Client: What is the target, and where is the site?

Consultant: It is a bacterial CoA-binding protein, possibly a single domain of it. The site is a mostly helical patch with adjoining loops.

Client: The target sequence is: MDSEGRIAIVGLSPKEHRDSHKVAKYLIEHGHDVVPVHPKATEILGRKCYPNLKSVEGPIEVVDVFLNPDRVTNVAEEAVEIGAKYFWLQLGVINDDAAELVRQAGLSVVMDRCIKIEHERISRGS

My starting nanobody, numbered sequentially like the target, is: QVKLQQSGGGLVQPGGSLRLSCAASESFFNVVVMGWYRQAPGNQRELVATISSRGVTYYADSVKGRFTISRDNAKNTVYLQMNNLEPGDTAVYYCNLFEREEGGRYEQYWGQGTQVTVSS

Here is the predicted structure of the unmutated complex.
């Protein structure tokens, strides 16, 4: 994961106890540029929140998804259309059709893994 | 019955150019992405280039700067302009199309393949 690019977190909850919120906070604390995406919130963790991925201003390198698997398809298509490089489906988010689409479009795909856990593992190995 | 018809290809010397095309032989309603893959003997099929319905492109590092993908949305046709060809570009090139269907599923279609040979 490249620390120079922005990470859009789709399904980032404003509620502090939710995994999406904890992961976003972790990434921000470790110097990553996090862009919240949520249909109703206007700000999360002090950052402007966008209602959908296609409305985000500027380049996005990583699309990190905390949604029910059946809601992933539109986000996958949007990730392709905004030119993202990585499509990350969090723990329990499994959608093989969406993963195949974005992989065939040229994106790198991680499925059913937590970005925070993987970041901790890599950071400890330094 | 062929859904994607490829044309172009052939034998060319190193440094030469070729243009591949791939046309849908029937109407597709919700084309999400079209692109090109290639496969050399004994190797896995690899991505070469893709283009989304809105024109967003991806290129393999090995072809970036030498190959240009484009599409004609009115004809559901994708083109691959290949410049400064190298022996390592020798492969069968396959076009590919993803169409969105109801229920959030995709259908994937492949062309028949066309040989590109780069040899002195």

Consultant: All structures and binding effects here are computed, not measured. We compare each design with the parent sequence, meaning the best binder so far.

Client: The starting binder has no reliable pose, so F98 in CDR3 has no known partners. In the model, does F98→W tighten or loosen the complex?

Consultant: It loosens the predicted complex. The pose stays uncertain, so contacts cannot say why.

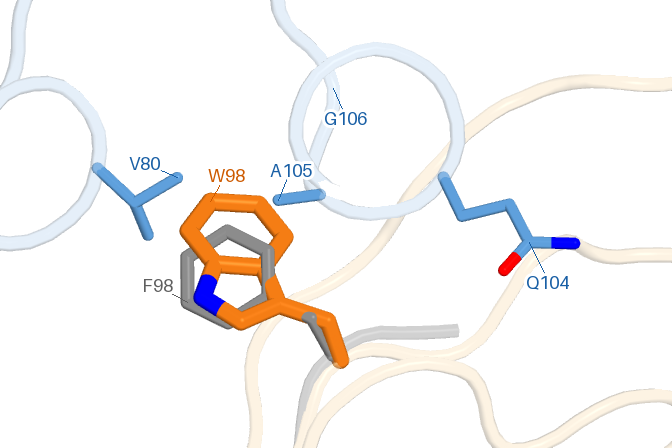
F98→W near target V80, Q104, A105 and G106, with the old binder overlaid on the new pose (old side chain gray, new orange, target blue). Throughout, dashed lines are the polar contacts of just the one model drawn; the description keeps to bonds found in a majority of the models.

Client: V33 in CDR1 and V56 in CDR2 also lack defined partners. Is it correct that V33→L + V56→T outperforms the parent?

Consultant: Correct, by a wide predicted margin, and it becomes the parent. A pose emerges: binder L33 rests against target L101, Q104 and A105, while T56 lies against target E81 and hydrogen-bonds to its backbone. Longer nonpolar reach and a new hydroxyl may both help, though this design cannot separate them.

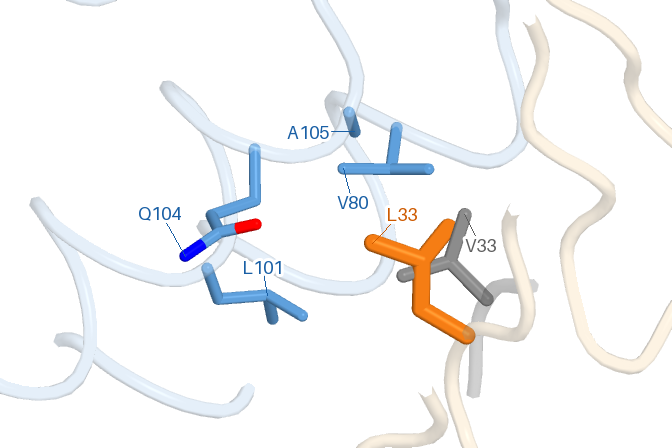
V33→L beside target V80, L101, Q104 and A105.

Client: Binder Y58 in CDR2 lies against target A105 and G106. Does Y58→N bind more tightly?

Consultant: Yes, in the prediction, and we carry it forward. N58 hydrogen-bonds to the backbone of target A105. A compact amide probably suits this exposed backbone better than a bulky ring.

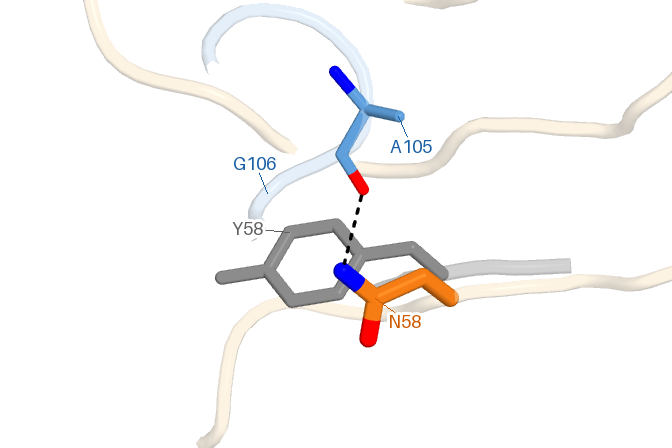
Y58→N beside target A105 and G106.

Client: Binder R100 in CDR3 forms a salt bridge with target E77. Is my colleague right that R100→G binds more poorly?

Consultant: Yes, predicted binding is far weaker, and the pose becomes uncertain. Glycine removes the charge pairing and may also make the loop too flexible.

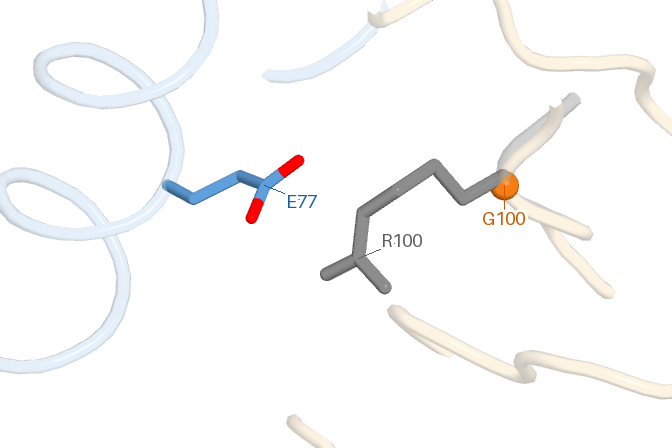
R100→G near target E77, with the variant overlaid on the earlier pose.

Client: Binder F98 now sits against target E100, L101 and Q104. I'm curious whether F98→Y holds the target more firmly.

Consultant: No, less firmly in the model. Y98 still touches target L101 and Q104 and hydrogen-bonds to E100, and binder S53 gains a backbone hydrogen bond to target E81. These contacts do not explain the loss.

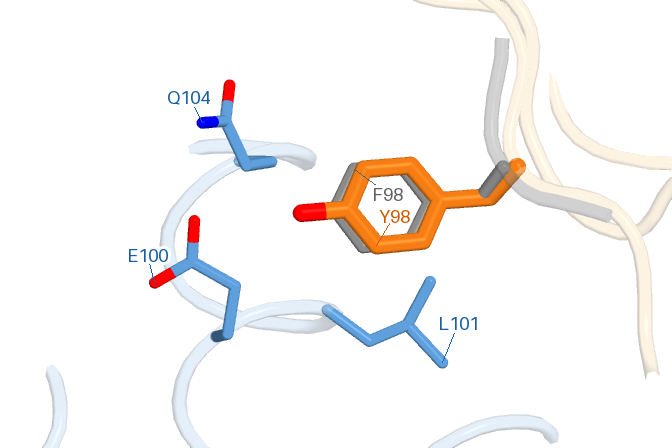
F98→Y beside target E100, L101 and Q104.

Client: Binder R54 in CDR2 touches target E81 and bonds to it through its own backbone. Binder Y106 in CDR3 covers target T73, E77, D97 and L101, hydrogen-bonding to E77. Is R54→G + Y106→L a gain or a loss?

Consultant: A predicted loss. G54 keeps the backbone bond, but L106 gives up target E77, and binder S53 loses its bond to target E81. Either mutation could be responsible.

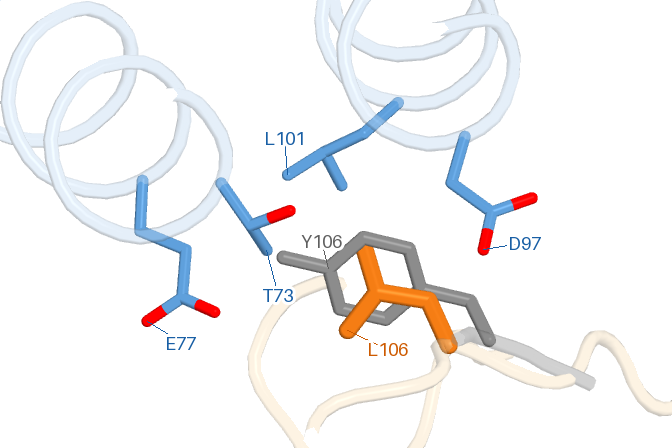
Y106→L beside target T73, E77, D97 and L101.

Client: In CDR1, V32 touches target E77 and L101, and L33 touches target L101, Q104 and A105. Does V32→T + L33→F tighten or loosen the complex?

Consultant: It greatly loosens the modelled complex, leaving no dependable pose. Threonine may be too polar here, phenylalanine too bulky, or both.

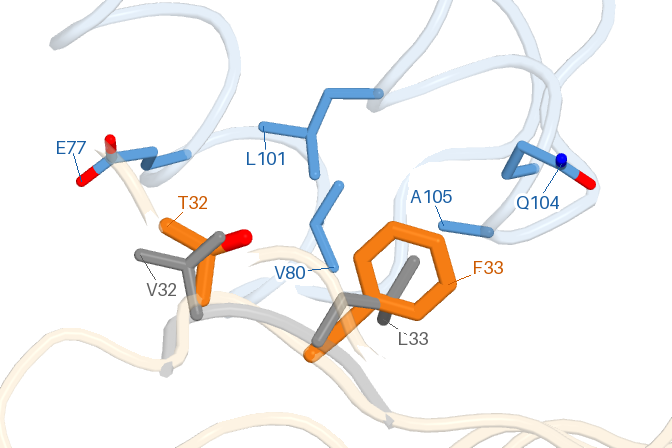
V32→T + L33→F near target E77, V80, L101, Q104 and A105, overlaid on the earlier pose.

Client: Binder F98 contacts target E100, L101 and Q104, and binder R105 in CDR3 leans on target D97. Does F98→N + R105→K outperform the parent?

Consultant: No, it is predicted to underperform badly. N98 retains only target L101. Binder K105 forms a salt bridge with target D97, and binder T50 and R100 gain hydrogen bonds to the target's A105 backbone and N74, respectively. Losing the ring may outweigh these additions, but the mutations are not separated.

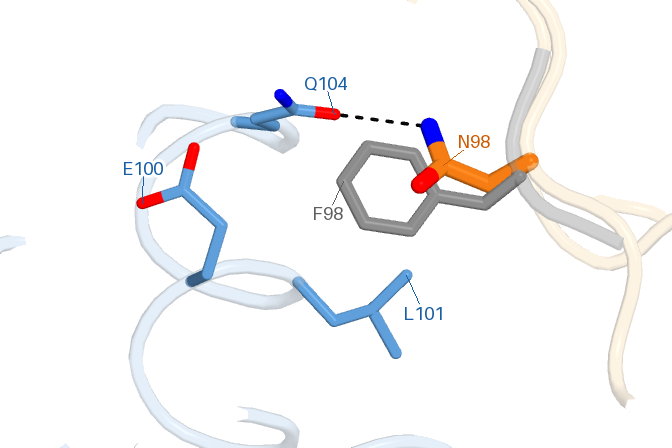
F98→N beside target E100, L101 and Q104.

Client: Binder T56 touches target E81 and hydrogen-bonds to its backbone. Does the reversion T56→V bind more tightly?

Consultant: No, computed binding is weaker. Valine still touches E81 but cannot make the bond. Since the two side chains are similar in shape, the hydroxyl is the likely difference.

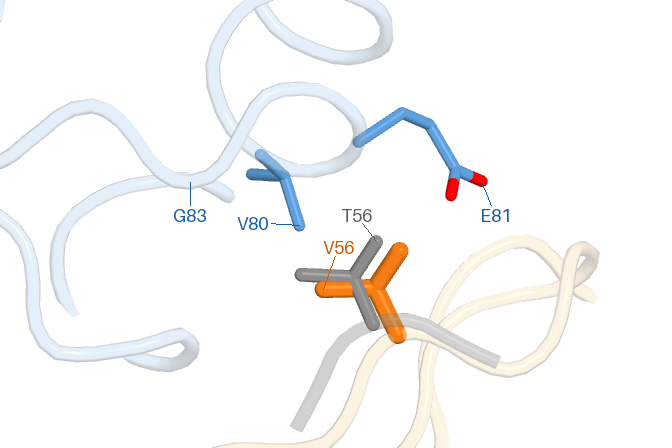
T56→V beside target V80, E81 and G83.

Client: Binder S52 in CDR2 hydrogen-bonds to target E81. My colleague thinks S52→D binds more poorly. Is that true?

Consultant: The prediction agrees: binding is much poorer, with no settled pose. Aspartate replaces a hydrogen-bond donor with a negative charge, which probably repels the glutamate.

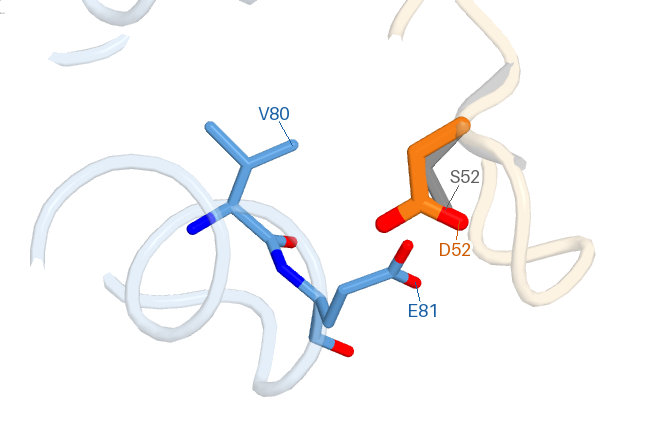
S52→D near target V80 and E81, overlaid on the earlier pose.

Client: Binder N58 bonds to the backbone of target A105, and binder Y106 spans target T73, E77, D97 and L101. Does N58→Q + Y106→T hold the target more firmly?

Consultant: No, far less firmly in the model, and the pose is no longer reliable. Glutamine may overshoot the backbone, and threonine cannot cover what a ring does. Their shares of the loss are unknown.

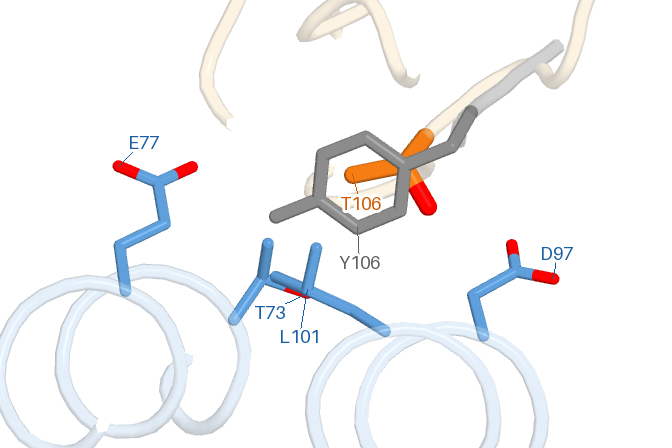
Y106→T near target T73, E77, D97 and L101.

Client: Back to binder F98, against target E100, L101 and Q104. Is F98→V a gain or a loss?

Consultant: Seemingly a loss, as computed. V98 only grazes target L101 and Q104, while binder V32 and framework Y37 lose their packing on those residues. Binder S53 and R54 gain bonds to target E81, evidently not enough. With tyrosine also falling short, phenylalanine seems to offer both the size and the nonpolar tip that fit here.

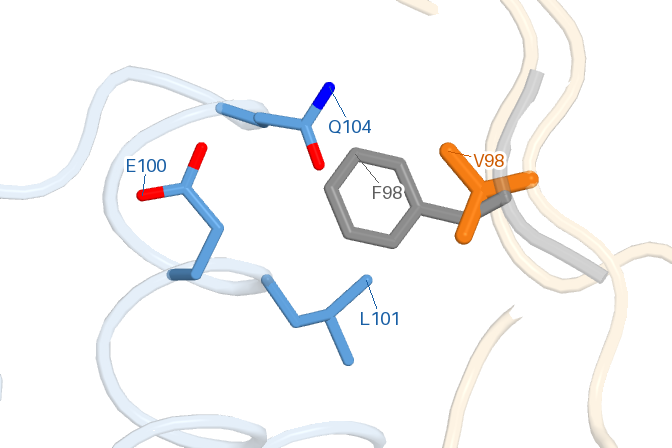
F98→V beside target E100, L101 and Q104.

Client: Binder Y106 lies across target T73, E77, D97 and L101, bonding to E77. Does Y106→N tighten or loosen the complex?

Consultant: It loosens the predicted complex sharply. N106 merely brushes target D97. A short polar side chain apparently can neither cover this surface nor reach E77.

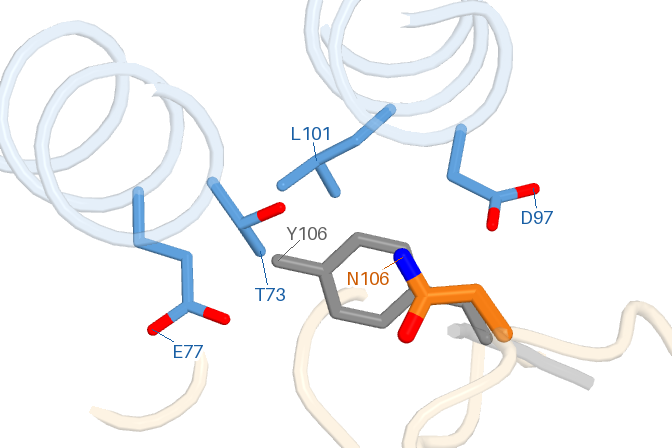
Y106→N beside target T73, E77, D97 and L101.

Client: In CDR2, T50 touches target A105 and S52 bonds to target E81. Is it correct that T50→V + S52→N outperforms the parent?

Consultant: Incorrect; it falls far behind in the model. V50 still touches A105, but N52 hardly meets target V80 and E81. Binder S53 and the R54 backbone lose their hydrogen bonds to E81, although R54 gains a salt bridge there, and binder V32 leaves target L101. Asparagine may disrupt the loop's fit, but T50→V cannot be cleared.

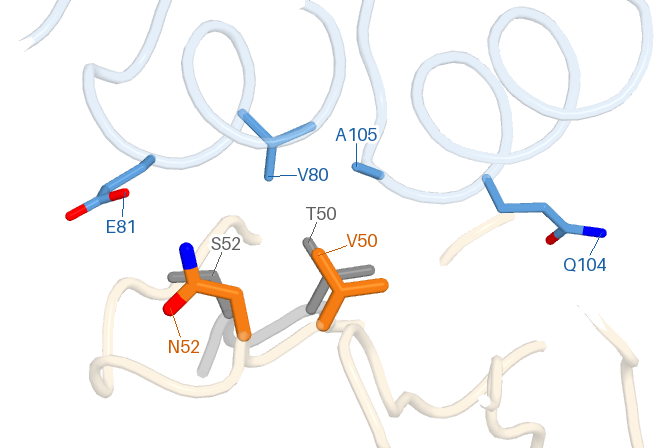
T50→V + S52→N beside target V80, E81, Q104 and A105.

Client: Binder N58 hydrogen-bonds to the backbone of target A105. Does N58→S bind more tightly?

Consultant: No, predicted binding is weaker. S58 scarcely reaches A105 and the bond disappears. Serine is probably too short, so polarity alone is not enough.

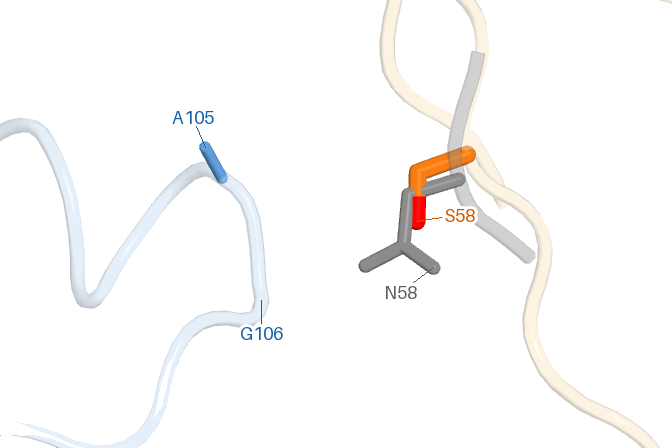
N58→S beside target A105 and G106.

Client: Consider binder Y106 again, with its packing from target T73 to L101 and its bond to E77. Does Y106→L alone bind more poorly, as my colleague thinks?

Consultant: Yes, according to the model. Leucine keeps target T73, D97 and L101 but loses E77, and binder Q108 loses its bond to target E100. The drop is milder than with asparagine, suggesting that bulk does part of tyrosine's job and the ring's reach and hydroxyl do the rest.

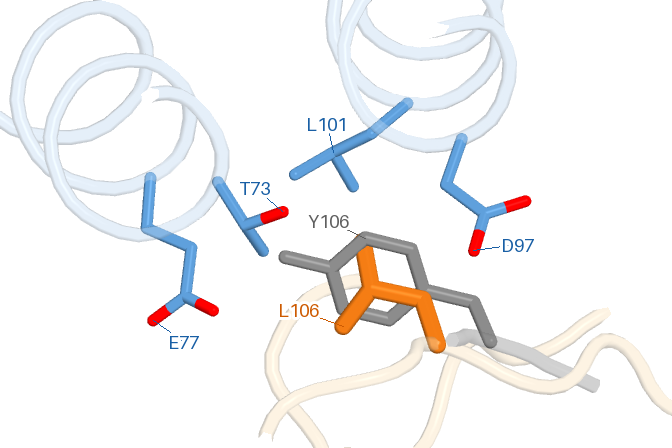
Y106→L beside target T73, E77, D97 and L101.

Client: Binder R54 touches target E81 and bonds to it through its own backbone, while binder E101 in CDR3 has no lasting contact. Does R54→G + E101→Q hold the target more firmly?

Consultant: Yes, more firmly in the prediction, making this the parent. G54 keeps the backbone bond, Q101 makes no stable contact, and binder Y37 loses a hydrogen bond to target Q104. The contacts do not explain the gain. Glycine might ease the turn, or glutamine might reduce repulsion from this acidic site, but neither is tested alone.

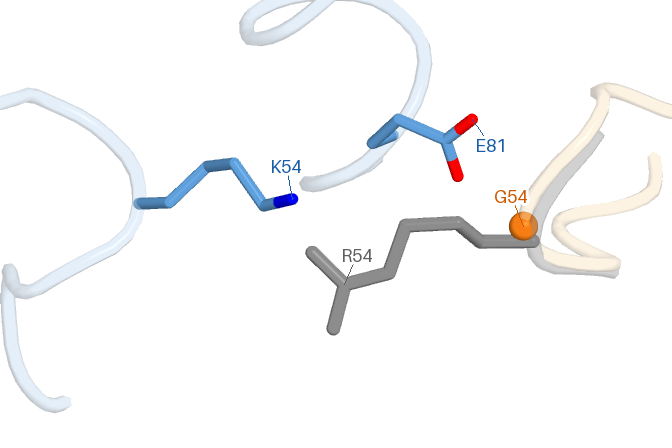
R54→G near target K54 and E81.

Client: Binder S52 bonds to target E81, and binder G104 in CDR3 skims target T73 and D97. Is S52→Y + G104→L a gain or a loss?

Consultant: A large predicted loss. Y52 lies against target E77, V80 and E81, L104 meets target T73, and binder Y37 regains a bond to target Q104. However, the hydrogen bonds to E81 from binder positions 52 to 54 vanish, as does binder Y106's backbone bond to target D97. Added bulk at either position may displace its loop.

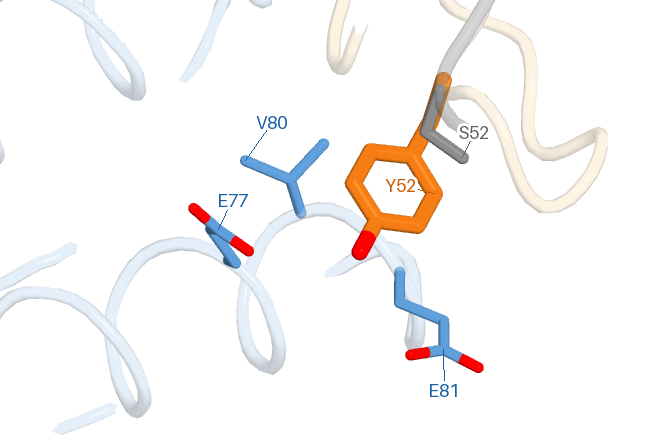
S52→Y beside target E77, V80 and E81.

Client: Which design is best overall?

Consultant: The one carrying V33→L + R54→G + V56→T + Y58→N + E101→Q. It is predicted to bind far better than the start, with moderate confidence in its interface.

Its sequence is: QVKLQQSGGGLVQPGGSLRLSCAASESFFNVVLMGWYRQAPGNQRELVATISSGGTTNYADSVKGRFTISRDNAKNTVYLQMNNLEPGDTAVYYCNLFERQEGGRYEQYWGQGTQVTVSS

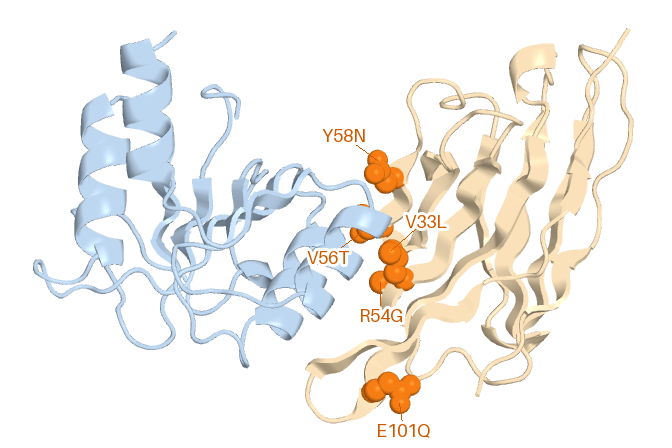
The final complex, with the target pale blue, the binder pale orange and side chains that differ from the start as orange spheres.

Client: What does this target want from a binder?

Consultant: The predictions favor small hydrogen-bonding residues around target E81, supplied by binder S52, S53, T56 and the G54 backbone, plus asparagine at 58 to reach the target's A105 backbone. They favor nonpolar packing from binder L33 and F98 around target L101 and Q104. At target E77, they favor arginine at binder position 100 for the salt bridge, and tyrosine at 106 for broad packing and a hydrogen bond.

They disfavor negative charge at binder position 52, and probably bulk there too, along with shorter side chains at 58, 100 and 106, or losing the hydroxyl at 56. No tested replacement for F98 helps, and extra polar contacts do not by themselves mean tighter predicted binding.